An exposed patch of aromatic rings among charged side chains poses a double problem: a binder must cover the rings while finding partners for any polar groups it takes away from water. The site on this DUF3703 domain-containing protein from Pseudomonadota is such a patch, with tryptophans set among arginines on a largely helical surface.

Target sequence: MQPSLSQIYVSSLDQARQHYARGAWTEALRALEWAHIAGQASFPRHAHVHWWMLKAAWRLRDAREVLGQLWRLLLTPLGHLSGRLPRGNTGRAAVNPFRPMPLPADWPVVDAAPRHQG

Starting minibinder, 91 residues: MARIDPDSPAARFFDALLEALDDPLNDFFARLDPGIDYEFDRFIRRLYRRFPDLVIPQRPDGSRILYLEFDGAYYRLRYLSDGSVELERLD

The two are predicted to dock like this:
């Protein structure tokens, strides 16, 4: 059984909440990369992920990531208005917000449409 | 690895500010998302803050079930094999 993008988002966000609550903020950011990839097409999910990334970045005292997440929160409405939502983008500060990226190596096969029986 | 002094007055102020904004901003985003159960999102955040060591490893061999008591009620958390999480109040 293969997950939908929505299921990946929900699972990844929940993992991020757990990591954040237990103080594993680097792991929370990694889970949020997956949530960003899976949810960025949805404005509320996209913005929600950046809010969580901002919180985790602050807990890590990573000034670059904090400023980047503040910037991403401002850019999120513009990205949705323009339709520029680059596939595979992790949402991290070091990443160009408009650049498509390859999916993670362990990304599951997504059940977003009926699969072709081959 | 100290990029920002974690004990500075400024850092403590921003800690308090971000903690104060946590629930209102999460509530805002959860209420806008038709694919998320707002009450579950709020419950699970409260649960993890109360029990920060409540981390259930995700395994490839299937779902997990956790029974717990929280705020005077009993709950079942079900971690399904597709990665989704379900919550049911038992009482």
């Amino acid at each position: 059984m293969q997950p939908s993008l929505s299921q990946i988002y929900v699972s990844s966000l929940d993992q991020a909440r757990q990591h954040y609550a237990r103080g594993a903020w680097t792991e929370a950011l990694r889970a949020l990369e997956w949530a960003h990839i899976a949810g960025q097409a949805s404005f509320p999910r996209h913005a929600h992920v950046h809010w969580w990334m901002l919180k985790a970045a602050w807990r890590l005292r990573d000034a670059r990531e904090v400023l980047g997440q503040l910037w991403r929160l401002l850019l999120t409405p513009l990205g949705h208005l323009s339709g520029r939502l680059p596939r595979g983008n992790t949402g991290r500060a070091a990443v160009n917000p408009f650049r498509p990226m390859p999916l993670p190596a362990d990304w599951p096969v997504v059940d977003a449409a009926p699969r072709h029986q081959g | 690895m100290a990029r920002i002094d974690p004990d500075s007055p400024a850092a403590r102020f921003f800690d308090a500010l971000l903690e104060a904004l946590d629930d209102p901003l999460n509530d805002f985003f959860a209420r806008l998302d038709p694919g998320i159960d707002y009450e579950f999102d709020r419950f699970i955040r409260r649960l993890y803050r109360r029990f920060p060591d409540l981390v259930i490893p995700q395994r490839p061999d299937g779902s997990r079930i956790l029974y717990l008591e929280f705020d005077g009620a009993y709950y079942r958390l079900r971690y399904l094999s597709d990665g989704s999480v379900e919550l049911e109040r038992l009482d």

Every complex described here is a model, and every binding outcome is a prediction rather than a measurement.

The binder's first helix lies across target Trp51 and Trp58, while its second faces target Asp14, Arg17 and Gln18. All replacements are in the binder. Each mutant is built on and compared with the baseline, the best design so far.

The first mutant combines N26D, F51Y and L80D. Predicted affinity for the target: worsened. Asp26, in the first helix, keeps the asparagine's hydrogen bonds to target His48 and Trp52, adds one to Trp51 and forms a salt bridge with Lys55. Yet binder Ile44 leaves target Arg17. The other two positions have no steady target contact, though a charge replacing the strand leucine could strain the fold.

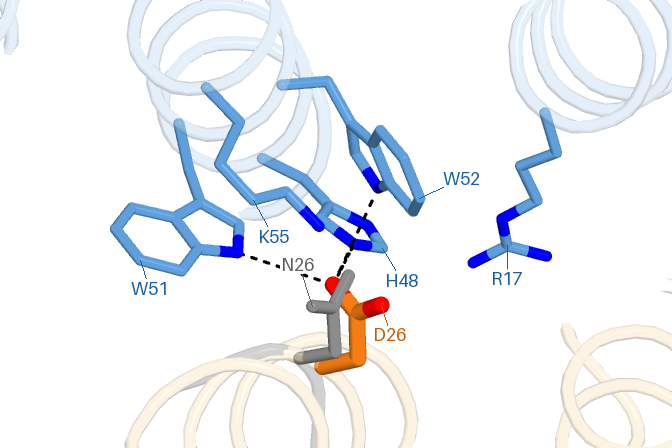
N26D near target Arg17, His48, Trp51, Trp52 and Lys55, with the old side chain gray, the new one orange and target residues blue. Only one of the repeated predictions is pictured each time, with dashes for its possible hydrogen bonds; the text counts only contacts that most of the models share.

From what the model says, A2R with R31P likely diminishes binding. Arg2, in the opening loop, only grazes target Ala63, and position 31 has no steady partner before or after. Proline lacks the backbone hydrogen that a helix needs, which may explain why the pose shifts and nearby binder Phe29 loses target Trp51.

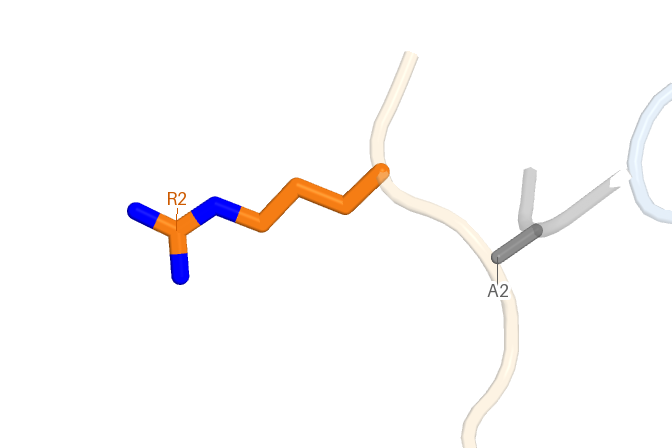
A2R, with the old binder laid onto the new pose and no target residue close enough to draw.

For the D15Y, F29V and Q58L mutant, the computed verdict is severely detrimental. In the baseline, binder Asp15 bonds to target Trp58 and Arg61, Phe29 rests against target Ala47, His48 and Trp51, and Gln58 has no steady partner. The mutant cannot be placed reliably. Removing both a charge and a large ring from the first helix is a plausible cause.

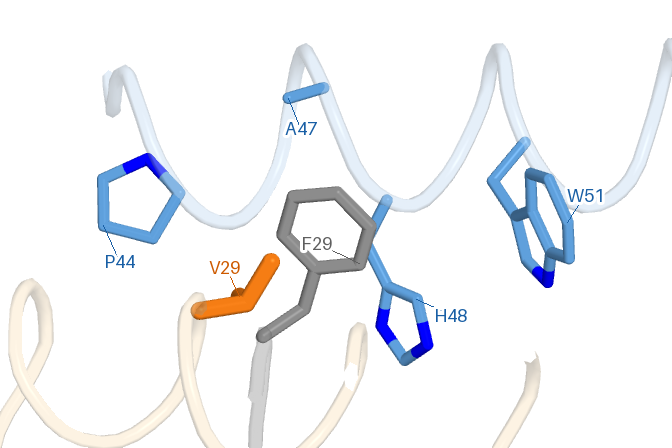
F29V beside target Pro44, Ala47, His48 and Trp51.

With Y48R and P57F, predicted binding suffers. Binder Tyr48, in the second helix, lies against target Asp14, Arg17 and Gln18 and hydrogen-bonds to Asp14 and Gln18. Arginine forms a salt bridge with Asp14 but gives up Arg17, a like charge. Strand position 57 stays clear of the target, so the lost ring is a reasonable, unproven suspect.

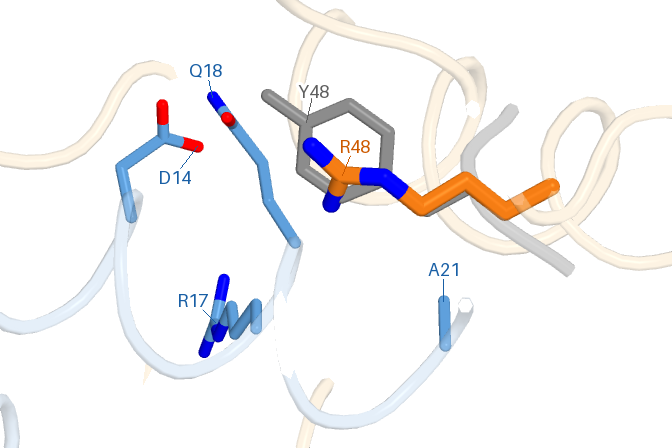
Y48R among target Asp14, Arg17, Gln18 and Ala21.

The modelled verdict on L18F, E19G and L32I, all in the first helix: binding worsens. Phe18 adds target Leu54 to the leucine's contacts with Trp51 and Trp58, and Ile32 still meets target Pro44. Gly19, however, loses the salt bridge to target Arg59, and glycine favors helices poorly. Those costs may outweigh the added contact.

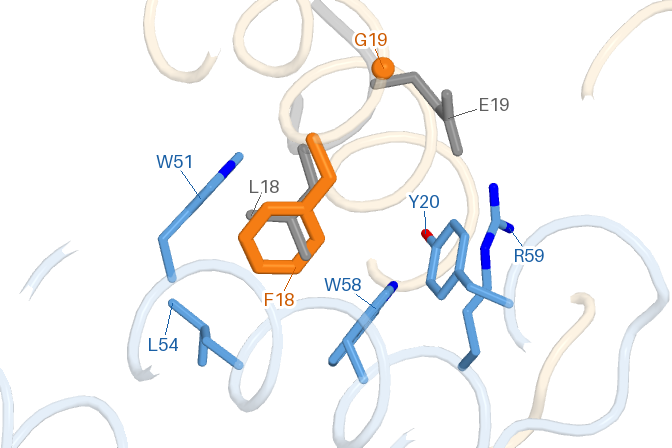
L18F and E19G near target Tyr20, Trp51, Leu54, Trp58 and Arg59.

The next mutant carries I36M, Q58L and R59M. Predicted affinity for the target: improved. Loop residue 36 trades a glancing contact with target Tyr9 for equally faint ones with Leu13 and Arg17. Strand positions 58 and 59 have no steady partner before or after. The contacts do not explain the gain, and all three replacements enter the baseline together.

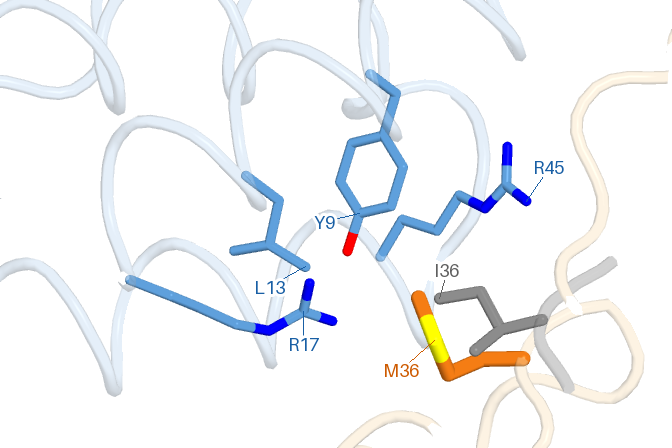
I36M near target Tyr9, Leu13, Arg17 and Arg45.

The model suggests that I4E, A30D and L54K greatly diminish binding. Binder Ile4 nestles against target Trp58, Arg61 and Ala63, with a backbone hydrogen bond to Arg61. Glutamate merely brushes Arg61 despite its opposite charge, suggesting that this spot prefers hydrocarbon. Loop residue 54 also loses its backbone bond to target Gln18, position 30 still only grazes target His48, and the pose shifts.

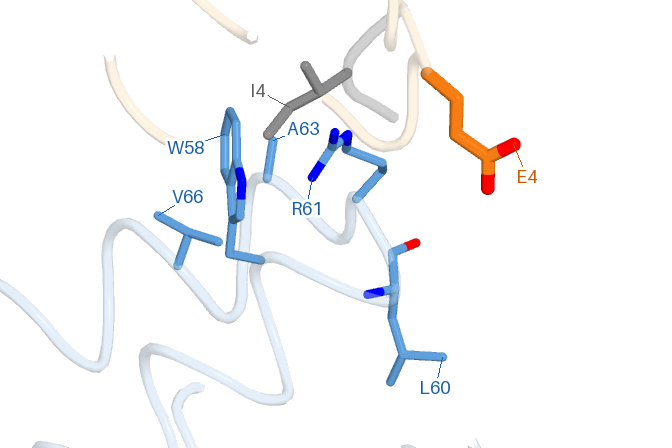
I4E beside target Trp58, Leu60, Arg61, Ala63 and Val66.

The N26S, Y48R and D61G mutant is computed to be strongly detrimental. In the current baseline, binder Asn26 hydrogen-bonds to target Trp51 and Lys55, whereas the shorter serine bonds only to His48. Arg48 pairs with target Asp14 but abandons Arg17 and Gln18, and Gly61 just brushes target Gln7. With both helices altered and the pose displaced, the blame cannot be divided.

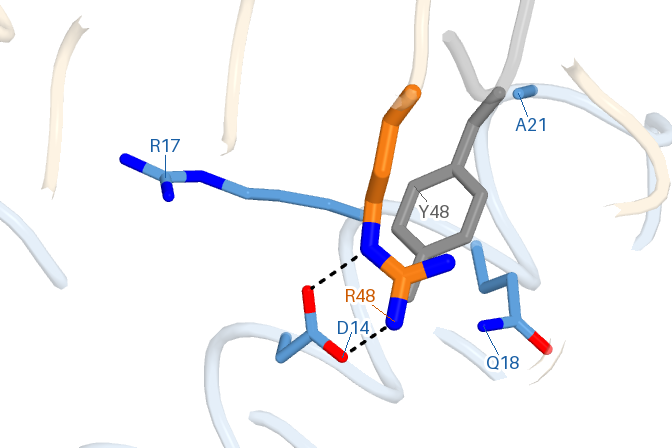
Y48R with target Asp14, Arg17, Gln18 and Ala21.

As for I4L with Y48R, modelled binding suffers. Leu4 keeps target Trp58 but loses Arg61 and Ala63. Leucine branches farther from the backbone than isoleucine, so shape may matter as well as hydrophobicity. Arg48 again gains target Asp14 as a charge partner and loses Arg17 as the pose moves.

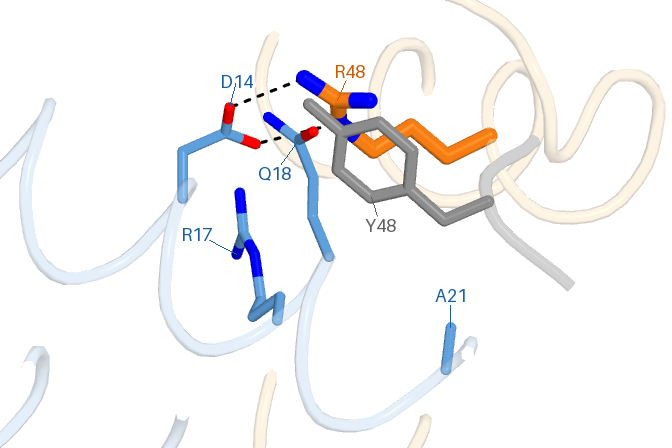
Y48R near target Asp14, Arg17, Gln18 and Ala21.

The predicted verdict on F14W and D41Q: binding is much worse. Binder Trp14 meets target Trp58 just as phenylalanine does, so the larger ring finds no new partner. In the second helix, Gln41 reduces a salt bridge with target Arg17 to a hydrogen bond, and binder Ile44 loses that arginine too. The acid may help hold it in place.

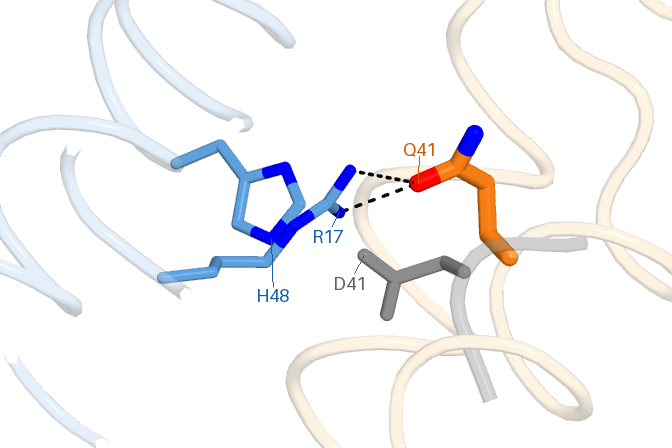
D41Q beside target Arg17 and His48.

Next come F29R and D53N. Predicted affinity for the target: sharply worsened. Binder Arg29 hydrogen-bonds to target His48 but leaves Ala47 and Trp51, and brings its positive charge close to Arg17. Loop residue 53 loses only a faint contact with target Gln18, and the pose shifts. Lost aromatic packing and charge repulsion are the likelier causes.

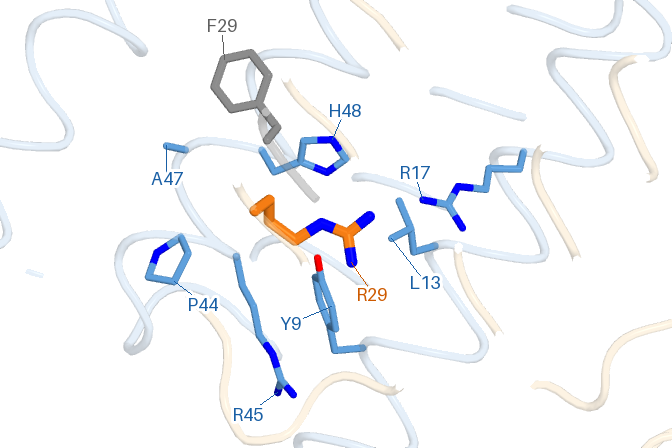
F29R among target residues including Arg17, Pro44, Ala47 and His48.

According to the model, A2R, G35D and Y48F likely diminish binding. Binder Phe48 stays against target Arg17 and Gln18 but, lacking a hydroxyl, loses Asp14. Arg2 gives up the alanine's backbone bond to target Ala63, and loop residue 35 still only skims target Arg45. Keeping a ring at 48 is not enough in this combination.

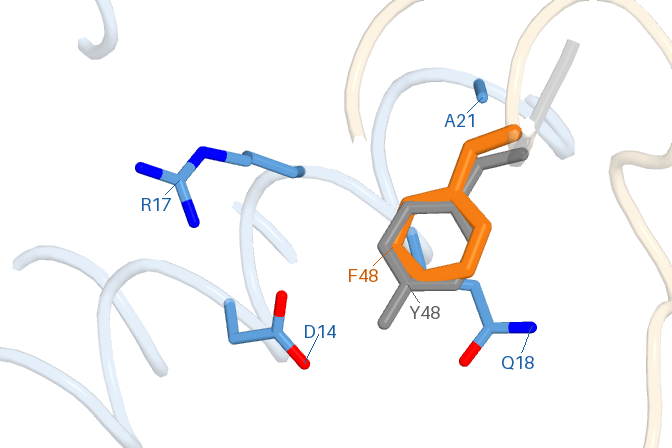
Y48F facing target Asp14, Arg17, Gln18 and Ala21.

For the A30E and P52T mutant, the computed verdict is severely detrimental. No dependable complex emerges. In the baseline, binder Ala30 hardly meets target His48, whereas Pro52 rests on target Arg22 and bonds through its backbone to Gln18. Proline's rigidity may shape this loop, although the new glutamate could also contribute.

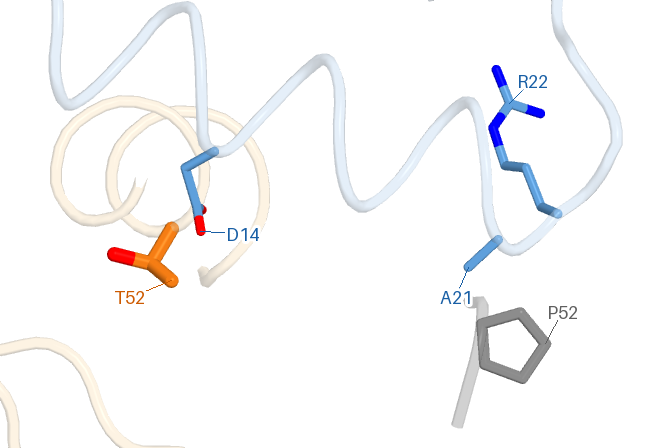
P52T laid onto the earlier design's pose, with target Asp14, Ala21 and Arg22.

With I44Y, Y48R and P60W, predicted binding suffers badly. Binder residue 44 moves from target Arg17 to Asp14, Arg48 finds no steady partner, and loop residue Trp60 newly reaches target Val10 and Asp14. The pose shifts and binder Pro52 leaves target Arg22, suggesting that the added bulk displaces an existing fit.

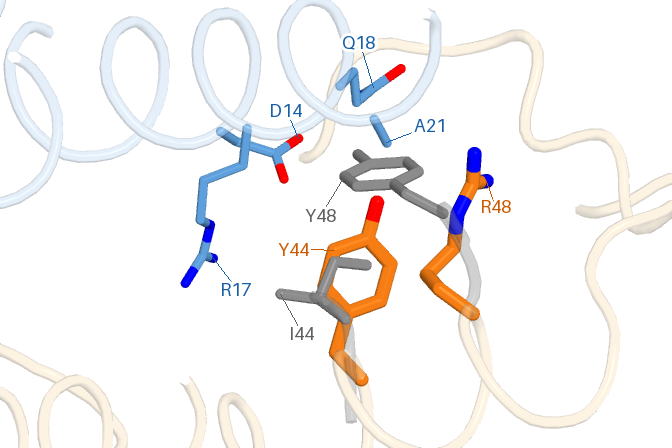
Y48R and I44Y near target Asp14, Arg17, Gln18 and Ala21.

The modelled verdict on I4L, D33N and L58A: binding is far worse. Leu4 again retains only target Trp58. Neutral Asn33, just past the first helix, exchanges a salt bridge with target Arg45 for a hydrogen bond to Tyr9. Position 58 has no steady partner either way. Contacts weaken at both ends of the helix, which may account for the large drop.

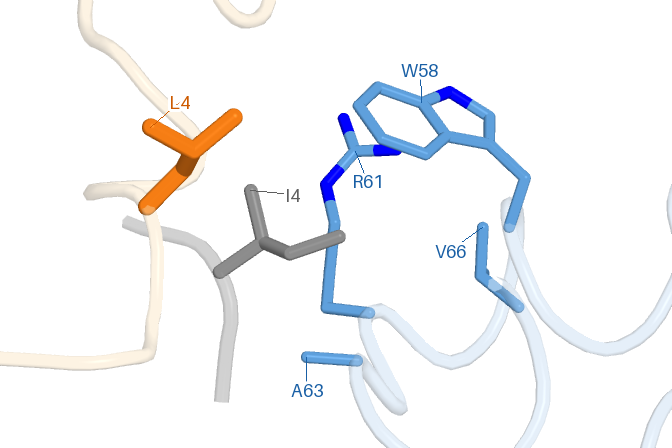
I4L beside target Trp58, Arg61, Ala63 and Val66.

Another mutant joins N26D, Y48R and L54I. Predicted affinity for the target: greatly worsened. In a shifted pose, binder Asp26 leaves target Trp51 and Lys55 for Arg17, His48 and Trp52. Arg48 pairs with target Asp14 but loses Arg17, while Ile54 drops the backbone bond to target Gln18. The new salt bridges apparently fail to repay the rearrangement.

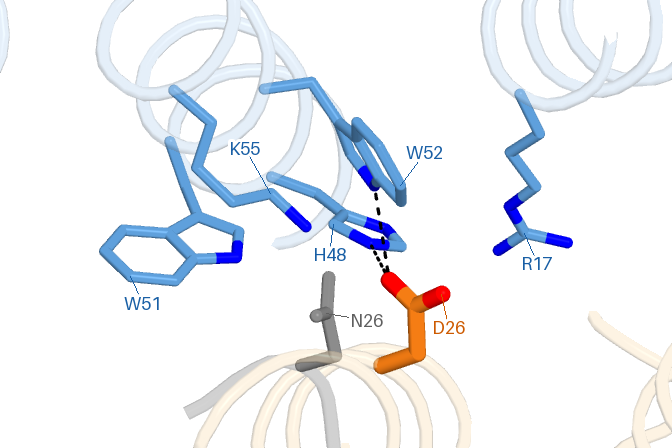
N26D among target Arg17, His48, Trp51, Trp52 and Lys55.

From what the model says, L54A with P57E likely enhances binding. Ala54 loses the backbone bond to target Gln18, and position 57 still has no steady partner. Their neighbors adjust: binder Ile56 meets target Asp14, Pro52 forms a backbone bond with target Arg22, and Tyr48 trades target Asp14 for Ala21. A smaller side chain and a freer backbone may let this segment settle. Both replacements join the baseline.

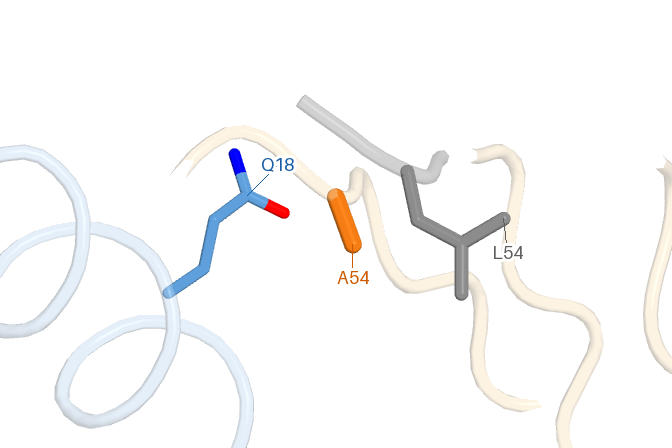
L54A next to target Gln18.

The A2R, G62L and L66I mutant is computed to be strongly detrimental. Arg2 keeps the backbone bond to target Ala63, and strand positions 62 and 66 have no steady target contact. Yet binder Ile56 loses target Asp14 and Gln18, and Pro52 loses its backbone bond to target Arg22. The strand replacements may act indirectly, by distorting the binder.

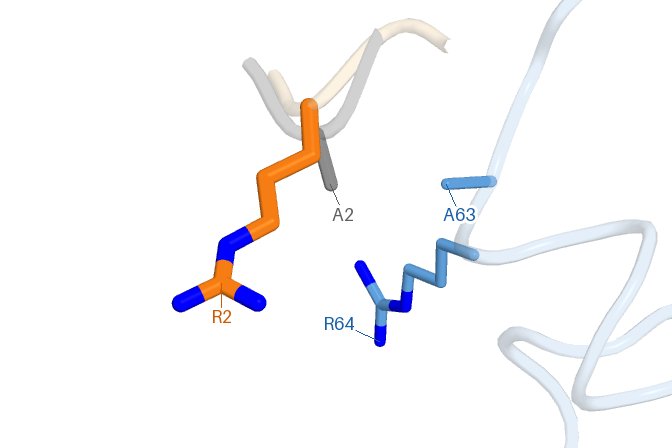
A2R near target Ala63 and Arg64.

The best design overall carries I36M, L54A, P57E, Q58L and R59M. It is predicted to bind far better than the start, with a confidently modelled interface.

Final sequence: MARIDPDSPAARFFDALLEALDDPLNDFFARLDPGMDYEFDRFIRRLYRRFPDAVIELMPDGSRILYLEFDGAYYRLRYLSDGSVELERLD

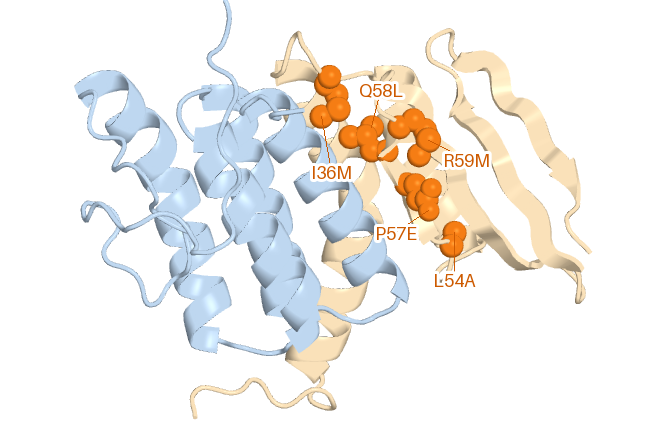
The final complex, with the target pale blue, the binder pale orange and side chains that differ from the start as orange spheres.

Because replacements come in groups, the preferences at single positions are inferences. The predictions favor nonpolar cover for the target's tryptophans: binder Ile4, Ala11, Phe14 and Leu18 around Trp58, and Leu25 and Phe29 against Trp51. Binder Asn26 adds neutral hydrogen bonding to target Trp51 and Lys55. Around this core they favor acids at binder positions 15, 22, 33 and 41, paired respectively with target Arg61, Lys55, Arg45 and Arg17.

On the neighboring target helix, the favored design lays binder Ile44 and Tyr48 against Arg17, Ile56 against Asp14 and Gln18, and Leu58 against Val10 and Ser11. Binder Pro52 holds target Arg22 through the backbone, and binder Arg64 pairs with target Asp14.

The predictions argue against arginine at binder positions 2, 29 and 48, against exchanging Ile4 even for leucine, and against neutralizing the paired acids or disturbing Pro52. They favor keeping the helical contacts intact while adjusting the adjoining loops and strand, and judging any new salt bridge by the packing it displaces.